A nanobody against a lipo-like protein from Cytophagales

The target was a lipo-like protein from Cytophagales, or possibly one domain of it. Its binding site lay mainly across β-strands, with adjoining loops and a little helix at the edges.

Target sequence: MTAVVQDSVTGTVAYRERIGLPPNAVLTVQLQDVTKQDAAATVVAATTVPTNGRQVPLPFSLRYDTLRIDRTNTYAVQARIEADGKLLFTNDAAYPVITRGNPKRVQMTVRRATE

Starting nanobody sequence: QVQLQESGGGLVQPGGSLRLSCAASGDISGLDIMGWYRQSPGKQRELVATIIDGVPPQHVYSVKGRFTISRENAKNAWYLQMNSLKPEDTGVYYCHASSWRGNSSWGQGTQVTVSS

Residues are numbered sequentially along each chain, not by an antibody scheme. All structures and outcomes here were computed, and none was tested experimentally.

At the start, the binder's third complementarity-determining loop (CDR3) laid Trp100 against target Thr28, Gln30, Gln78, Ala79 and Arg80. Its framework took part too, with Leu47 resting on target Val26 and Arg45 forming a salt bridge to target Asp84. Each trial mutated the best design so far, called the reference, and was compared with it.

1. I33D and Q58L replaced CDR1's Ile33, which lay against target Arg80, and CDR2's Gln58, which grazed target Ala46, Thr47 and Thr48. The variant was predicted to be less able to bind and was dropped. It could not be placed reliably on the target. An aspartate might seem a natural partner for arginine, but it may have cost useful nonpolar contact; the two mutations could not be judged separately.

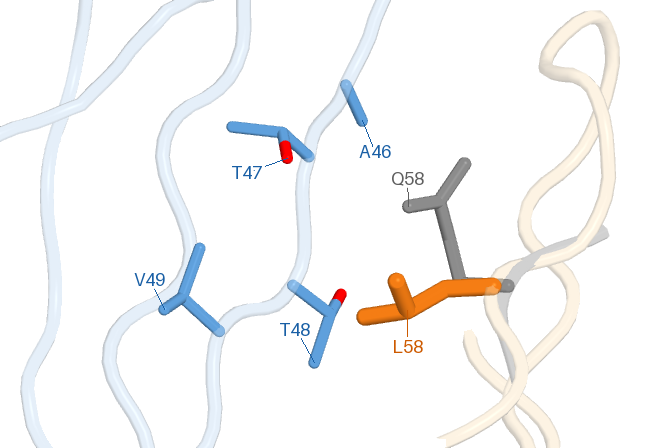
Q58L is laid onto the earlier design's pose near target Ala46, Thr47, Thr48 and Val49, with the old side chain gray, the new one orange and target residues blue. Only one of the repeated predictions is pictured each time, with dashes for its possible hydrogen bonds; only those that persist from model to model count as bonds in the text.

2. I33V alone removed one carbon from the isoleucine resting on target Arg80. What it did, in the model, was reduce binding, so Ile33 stayed. No trustworthy pose emerged. Arginine offers a hydrocarbon stem as well as a charge, and isoleucine may have covered it better than either valine or aspartate could.

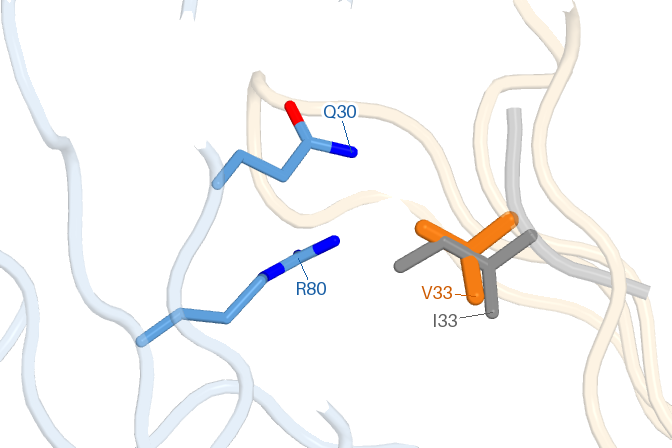
I33V is shown with target Gln30 and Arg80.

3. S99Y and W100E altered CDR3, where Ser99 hydrogen-bonded through its backbone to target Arg80 and Trp100 covered the target patch spanning Thr28, Gln30 and Gln78 to Arg80. For this pair, predicted binding was lower, and the reference stood. The variant's position on the target was uncertain. Glutamate probably could not replace the broad indole ring, although the bulky tyrosine may also have interfered.

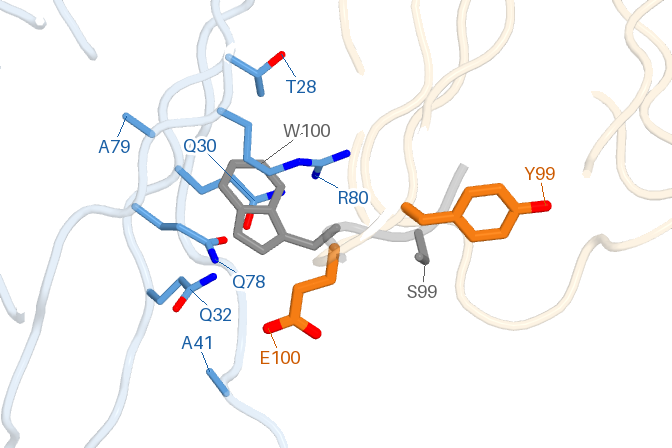
S99Y and W100E appear among target residues including Thr28, Gln30, Gln78 and Arg80.

4. N103D and S104G changed CDR3's Asn103, which had no stable contact, and Ser104, which hydrogen-bonded to the backbone of target Gly85. The variant was predicted to be far better able to bind and became the reference. Asp103 lay against target Lys86 and hydrogen-bonded to the backbone of target Leu87, while Gly104 made no lasting contact. New hydrogen bonds also linked binder Tyr37, Gln58 and Gly102 to target Glu82, Thr48 and Arg80, respectively. Glycine's backbone freedom may have let the loop settle differently, and aspartate may have suited the nearby lysine, but this trial isolated neither.

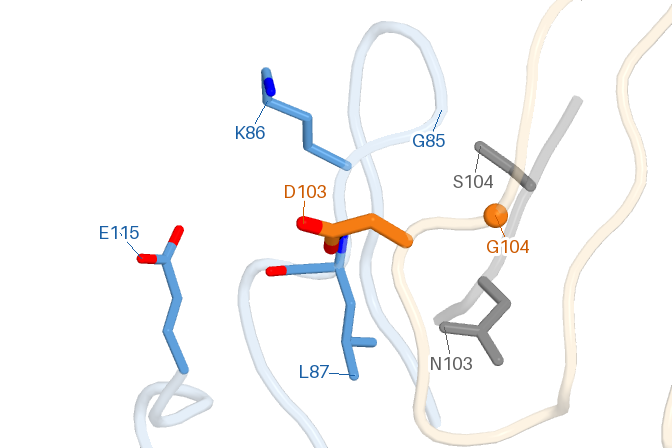
N103D and S104G are shown with target Gly85, Lys86, Leu87 and Glu115.

5. G102I put a branched side chain on CDR3's Gly102, whose backbone hydrogen-bonded to target Arg80. Its computed effect was to reduce binding sharply, and it was discarded. With no dependable pose, the cause could only be inferred: isoleucine may have crowded the interface or prevented a backbone turn that glycine allowed.

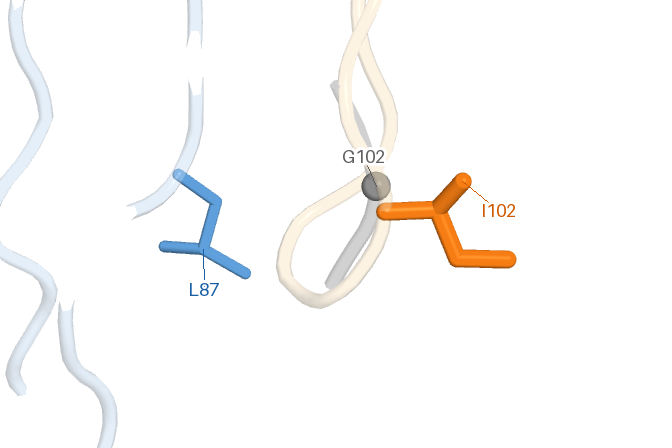
G102I is shown beside target Leu87.

6. I52S exchanged CDR2's Ile52, which rested on target Val43, for a small polar residue. For I52S, predicted binding was about steady, and the reference kept its isoleucine. Serine only brushed target Gln30, and binder Gln58 lost its hydrogen bond to the backbone of target Thr48. The lost contacts apparently contributed little on balance.

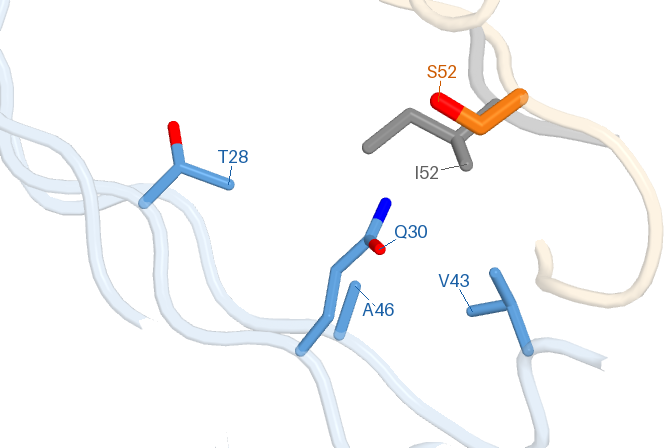
I52S appears with target Thr28, Gln30, Val43 and Ala46.

7. D53I and D103N replaced CDR2's Asp53, which skimmed target Val43, and CDR3's Asp103, which met target Lys86 and the Leu87 backbone. The variant was expected to bind better, and both mutations were carried forward. Ile53 still only skimmed target Val43, the restored Asn103 kept the aspartate's contacts, and binder Val60 came to rest on target Pro50. These similar contacts did not readily explain the gain, though they suggested that position 103 needed no negative charge.

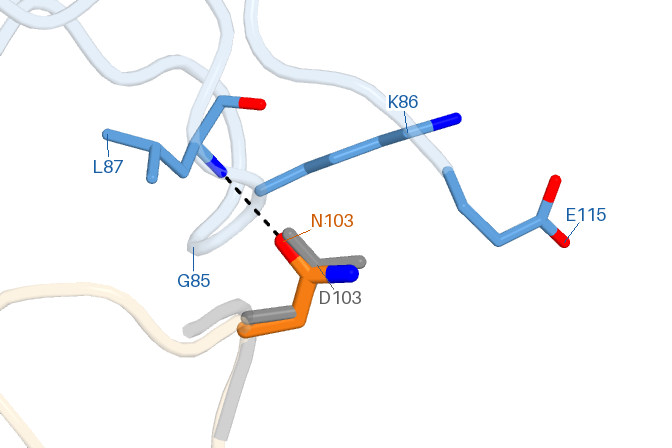
D103N is shown with target Gly85, Lys86, Leu87 and Glu115.

8. S98G and R101G removed two CDR3 side chains: Ser98 lightly touched target Arg80, and Arg101 hydrogen-bonded to target Thr90 and the backbone of target Asn91. What the pair did was reduce predicted binding, so neither was kept. Gly98 had no stable contact, Gly101 merely grazed target Arg80 and Leu87, and binder Gly102 lost its bond to that arginine. Lost hydrogen bonds and a floppier loop, which costs more to order, were both plausible causes.

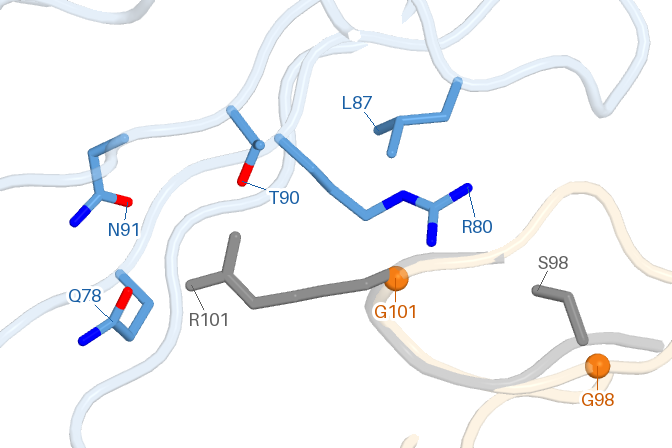
S98G and R101G appear with target Gln78, Arg80, Leu87, Thr90 and Asn91.

9. V55M lengthened CDR2's Val55, which sat against target Ala45 and Ala46. For V55M, modelled binding was much lower, and valine stayed. Methionine spread along the target from Val43 to Ala46, and binder His96 gained a hydrogen bond to the backbone of target Gly85, but binder Arg101 lost its bond to target Thr90. The longer side chain may have nudged the whole binder into a poorer fit, despite touching more of the target.

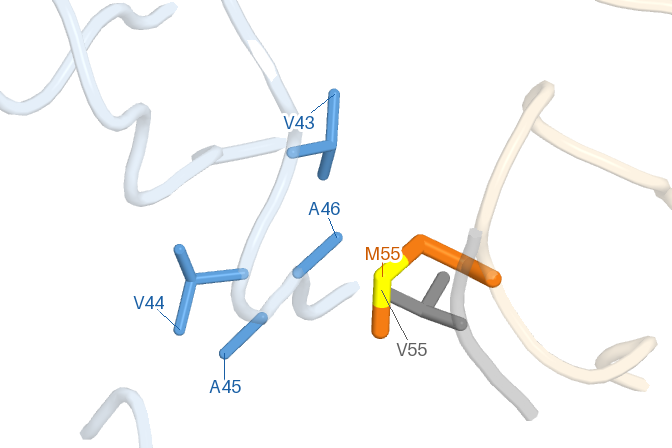
V55M is shown with target Val43, Val44, Ala45 and Ala46.

10. S99G and N103R changed binder Ser99, by then only just touching target Arg80, and Asn103, which engaged target Lys86 and the Leu87 backbone. The variant was predicted to be far less able to bind and was set aside. Gly99 made a backbone hydrogen bond to target Arg80, and Arg103 formed a salt bridge with target Glu115 in place of the asparagine's contacts. Binder Ile33, His96 and Arg101 lost contacts with target Arg80, Gly85 and Thr90, respectively. The new bonds seemingly could not repay that wider disruption.

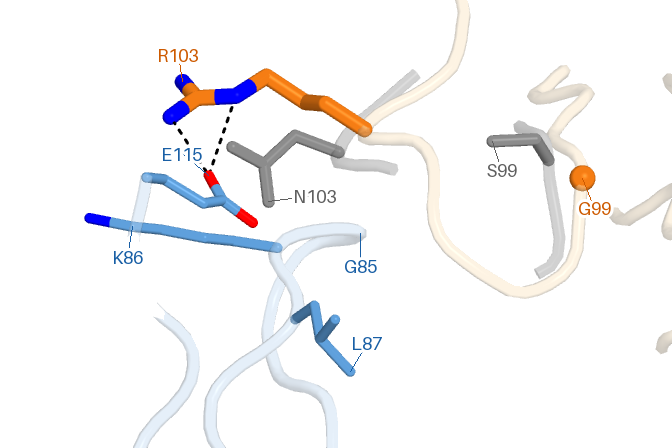
S99G and N103R appear with target Gly85, Lys86, Leu87 and Glu115.

11. Q58D put a shorter, charged residue in place of binder Gln58, which lay on target Thr47 and Thr48 and hydrogen-bonded to target Ala46 and Thr48. What Q58D did, in the model, was boost binding, and the variant became the reference. Asp58 itself made no stable contact. Binder Val55 left target Ala45 and Ala46, and its backbone hydrogen-bonded to the target's Val43 backbone and Arg68. Binder Ile52 met target Thr28, while binder Val60 left target Pro50. The benefit probably came indirectly, from a reseating of CDR2.

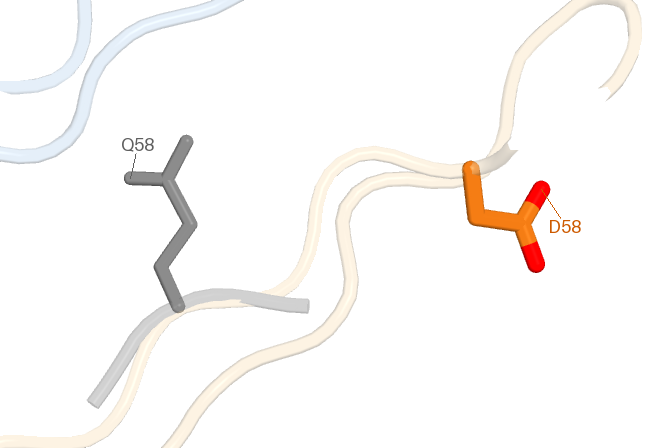
Q58D is shown with the old binder laid onto the new pose and no target residue close enough to draw.

12. W100E and R101V replaced binder Trp100, which covered its usual patch and made a backbone hydrogen bond to target Arg80, and Arg101, which now only brushed target Gln78 and Leu87. For this pair, computed binding was far lower, and the reference was unchanged. No reliable arrangement of the complex was found. Loss of the aromatic ring was the likelier cause, though a role for valine could not be excluded.

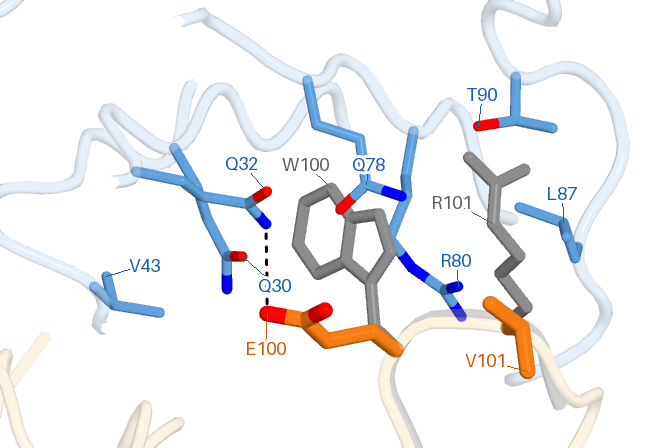
W100E and R101V appear among target residues including Gln30, Gln78, Arg80, Leu87 and Thr90.

13. W100E and N103Y changed the same tryptophan beside target Arg80, along with the binder asparagine that met target Lys86 and Leu87. The variant was predicted to be much less able to bind and was rejected. Its pose was again unresolved. Every variant containing Glu100 had fared worse, which pointed to a need for the tryptophan, but each had carried a second mutation.

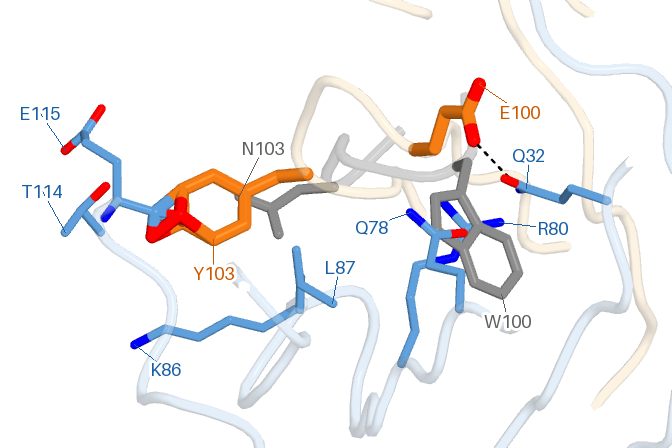
W100E and N103Y are shown with target residues including Gln78, Arg80, Lys86 and Leu87.

14. T50I made CDR2's Thr50, in faint contact with target Thr48, larger and nonpolar. What it did was leave predicted binding about as it was, so it was not adopted. Isoleucine sat more fully against target Thr48, but extra nonpolar contact with that partly polar residue seemed to be worth little.

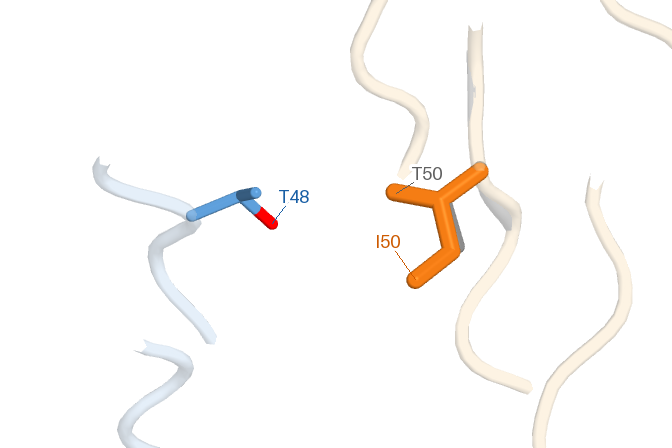
T50I is shown beside target Thr48.

15. N103G and G104S removed the binder side chain that engaged target Lys86 and Leu87, and restored serine in place of Gly104, which had no stable contact. For these mutations, expected binding was much lower, and neither was kept. Gly103 made no lasting contact, and Ser104 only grazed target Gly85. Binder Tyr37, Gln44 and Gly102 lost contacts with target Glu82, Asn24 and Arg80, respectively. The loop arrangement gained in trial 4 had probably come undone.

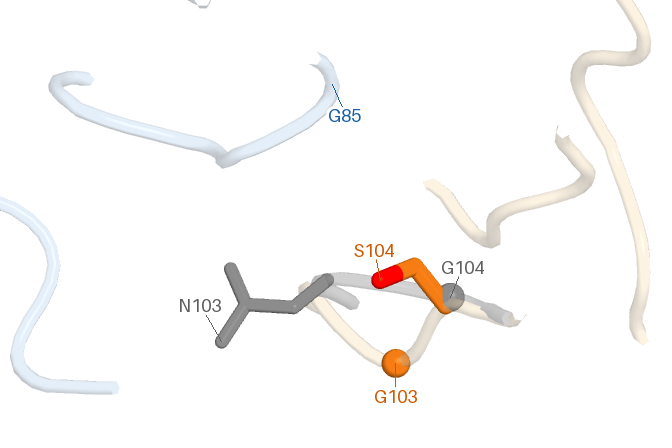
N103G and G104S appear near target Gly85, with the old binder laid onto the new pose.

16. I28T and D32N changed CDR1's Ile28 and Asp32, neither in stable contact with the target. The variant was modelled as less able to bind, and the reference stood. Binder Thr28 still made no lasting contact, while Asn32 hydrogen-bonded to target Gln30. Binder Val55 traded its backbone bond with target Val43 for contact with target Ala45, and binder Tyr37 and Ile52 no longer rested on target Asp84 and Thr28, respectively. A change in CDR1's shape may have unsettled its neighbours.

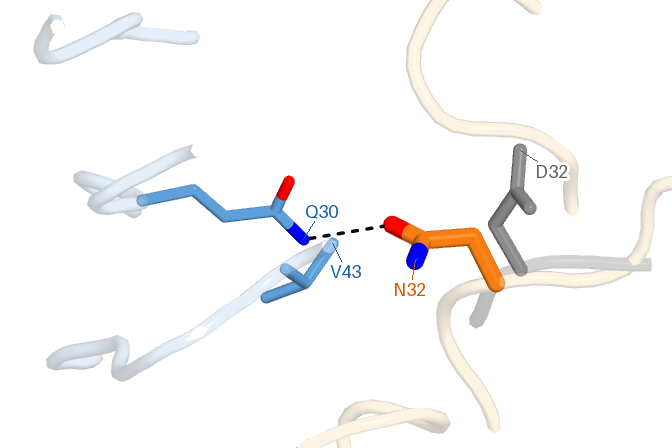
D32N is shown with target Gln30 and Val43.

17. I53D returned binder Ile53, which skimmed target Val43, to its original aspartate. Its computed effect was to leave binding roughly unchanged, and Ile53 was retained. Aspartate skimmed the same valine. Binder Val55 moved back to target Ala45 and Ala46, losing its bonds to target Val43 and Arg68, and binder Pro56 also let go of that arginine. CDR2 thus seemed to have comparable alternative seatings, so those bonds alone were unlikely to explain trial 11. The result also hinted that D103N drove the gain in trial 7, although the background differed.

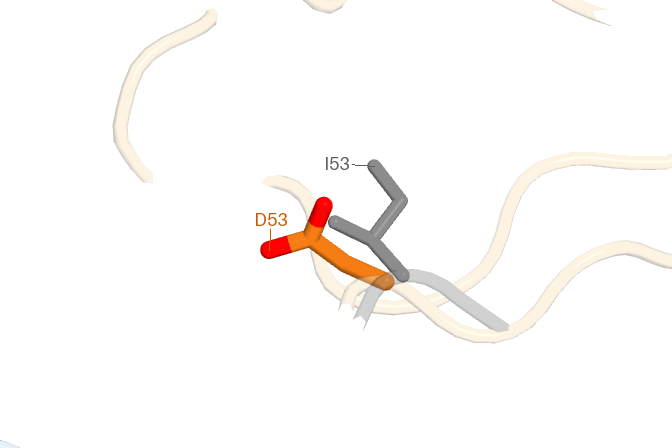
I53D is shown with no target residue close enough to draw.

The best design overall came from trial 11 and differed from the start by D53I, Q58D and S104G. It was predicted to bind far better than the starting nanobody, with a confidently modelled interface.

Final sequence: QVQLQESGGGLVQPGGSLRLSCAASGDISGLDIMGWYRQSPGKQRELVATIIIGVPPDHVYSVKGRFTISRENAKNAWYLQMNSLKPEDTGVYYCHASSWRGNGSWGQGTQVTVSS

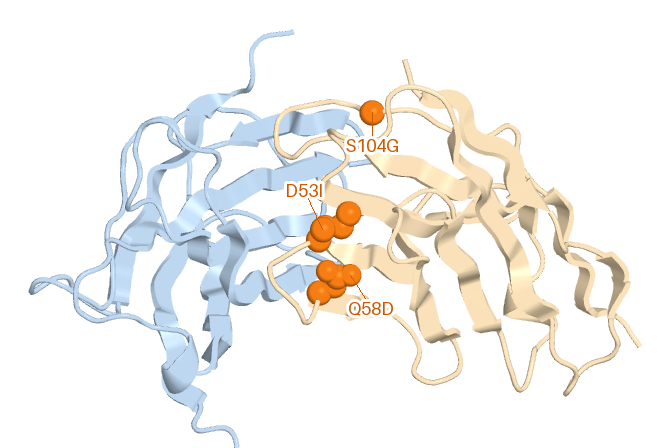
The whole final complex is shown with the target pale blue, the binder pale orange and the side chains that differ from the start as orange spheres.

The predictions favored a binder gathered around target Arg80, with a full-length isoleucine at 33, a broad tryptophan ring at 100 and a glycine at 102 offering a backbone hydrogen bond. At binder position 103 they favored a short polar side chain, probably asparagine over aspartate, able to rest on target Lys86 and bond to the Leu87 backbone. Glycine at 104 appeared to support that arrangement, though it was never tested alone. The binder's framework supplied further contacts whose worth went untested, including Tyr37 with target Glu82, Arg45 and Trp106 with target Asp84, and Leu47 with target Val26.

In CDR2, the predictions favored compact valine at 55 and aspartate at 58, leaving binder His59 and Tyr61 to meet the target strand around Thr48. Binder positions 50, 52 and 53 tolerated the substitutions tried. The changes to avoid were trimming Ile33, enlarging Val55 or Gly102 and, on the evidence of paired mutations, putting glutamate at 100, stripping Ser98 and Arg101 to glycine, altering Ile28 and Asp32, or making 103 bulky or bare. A new hydrogen bond or salt bridge did not improve predicted binding when it came at the expense of the fit around target Arg80 and Leu87.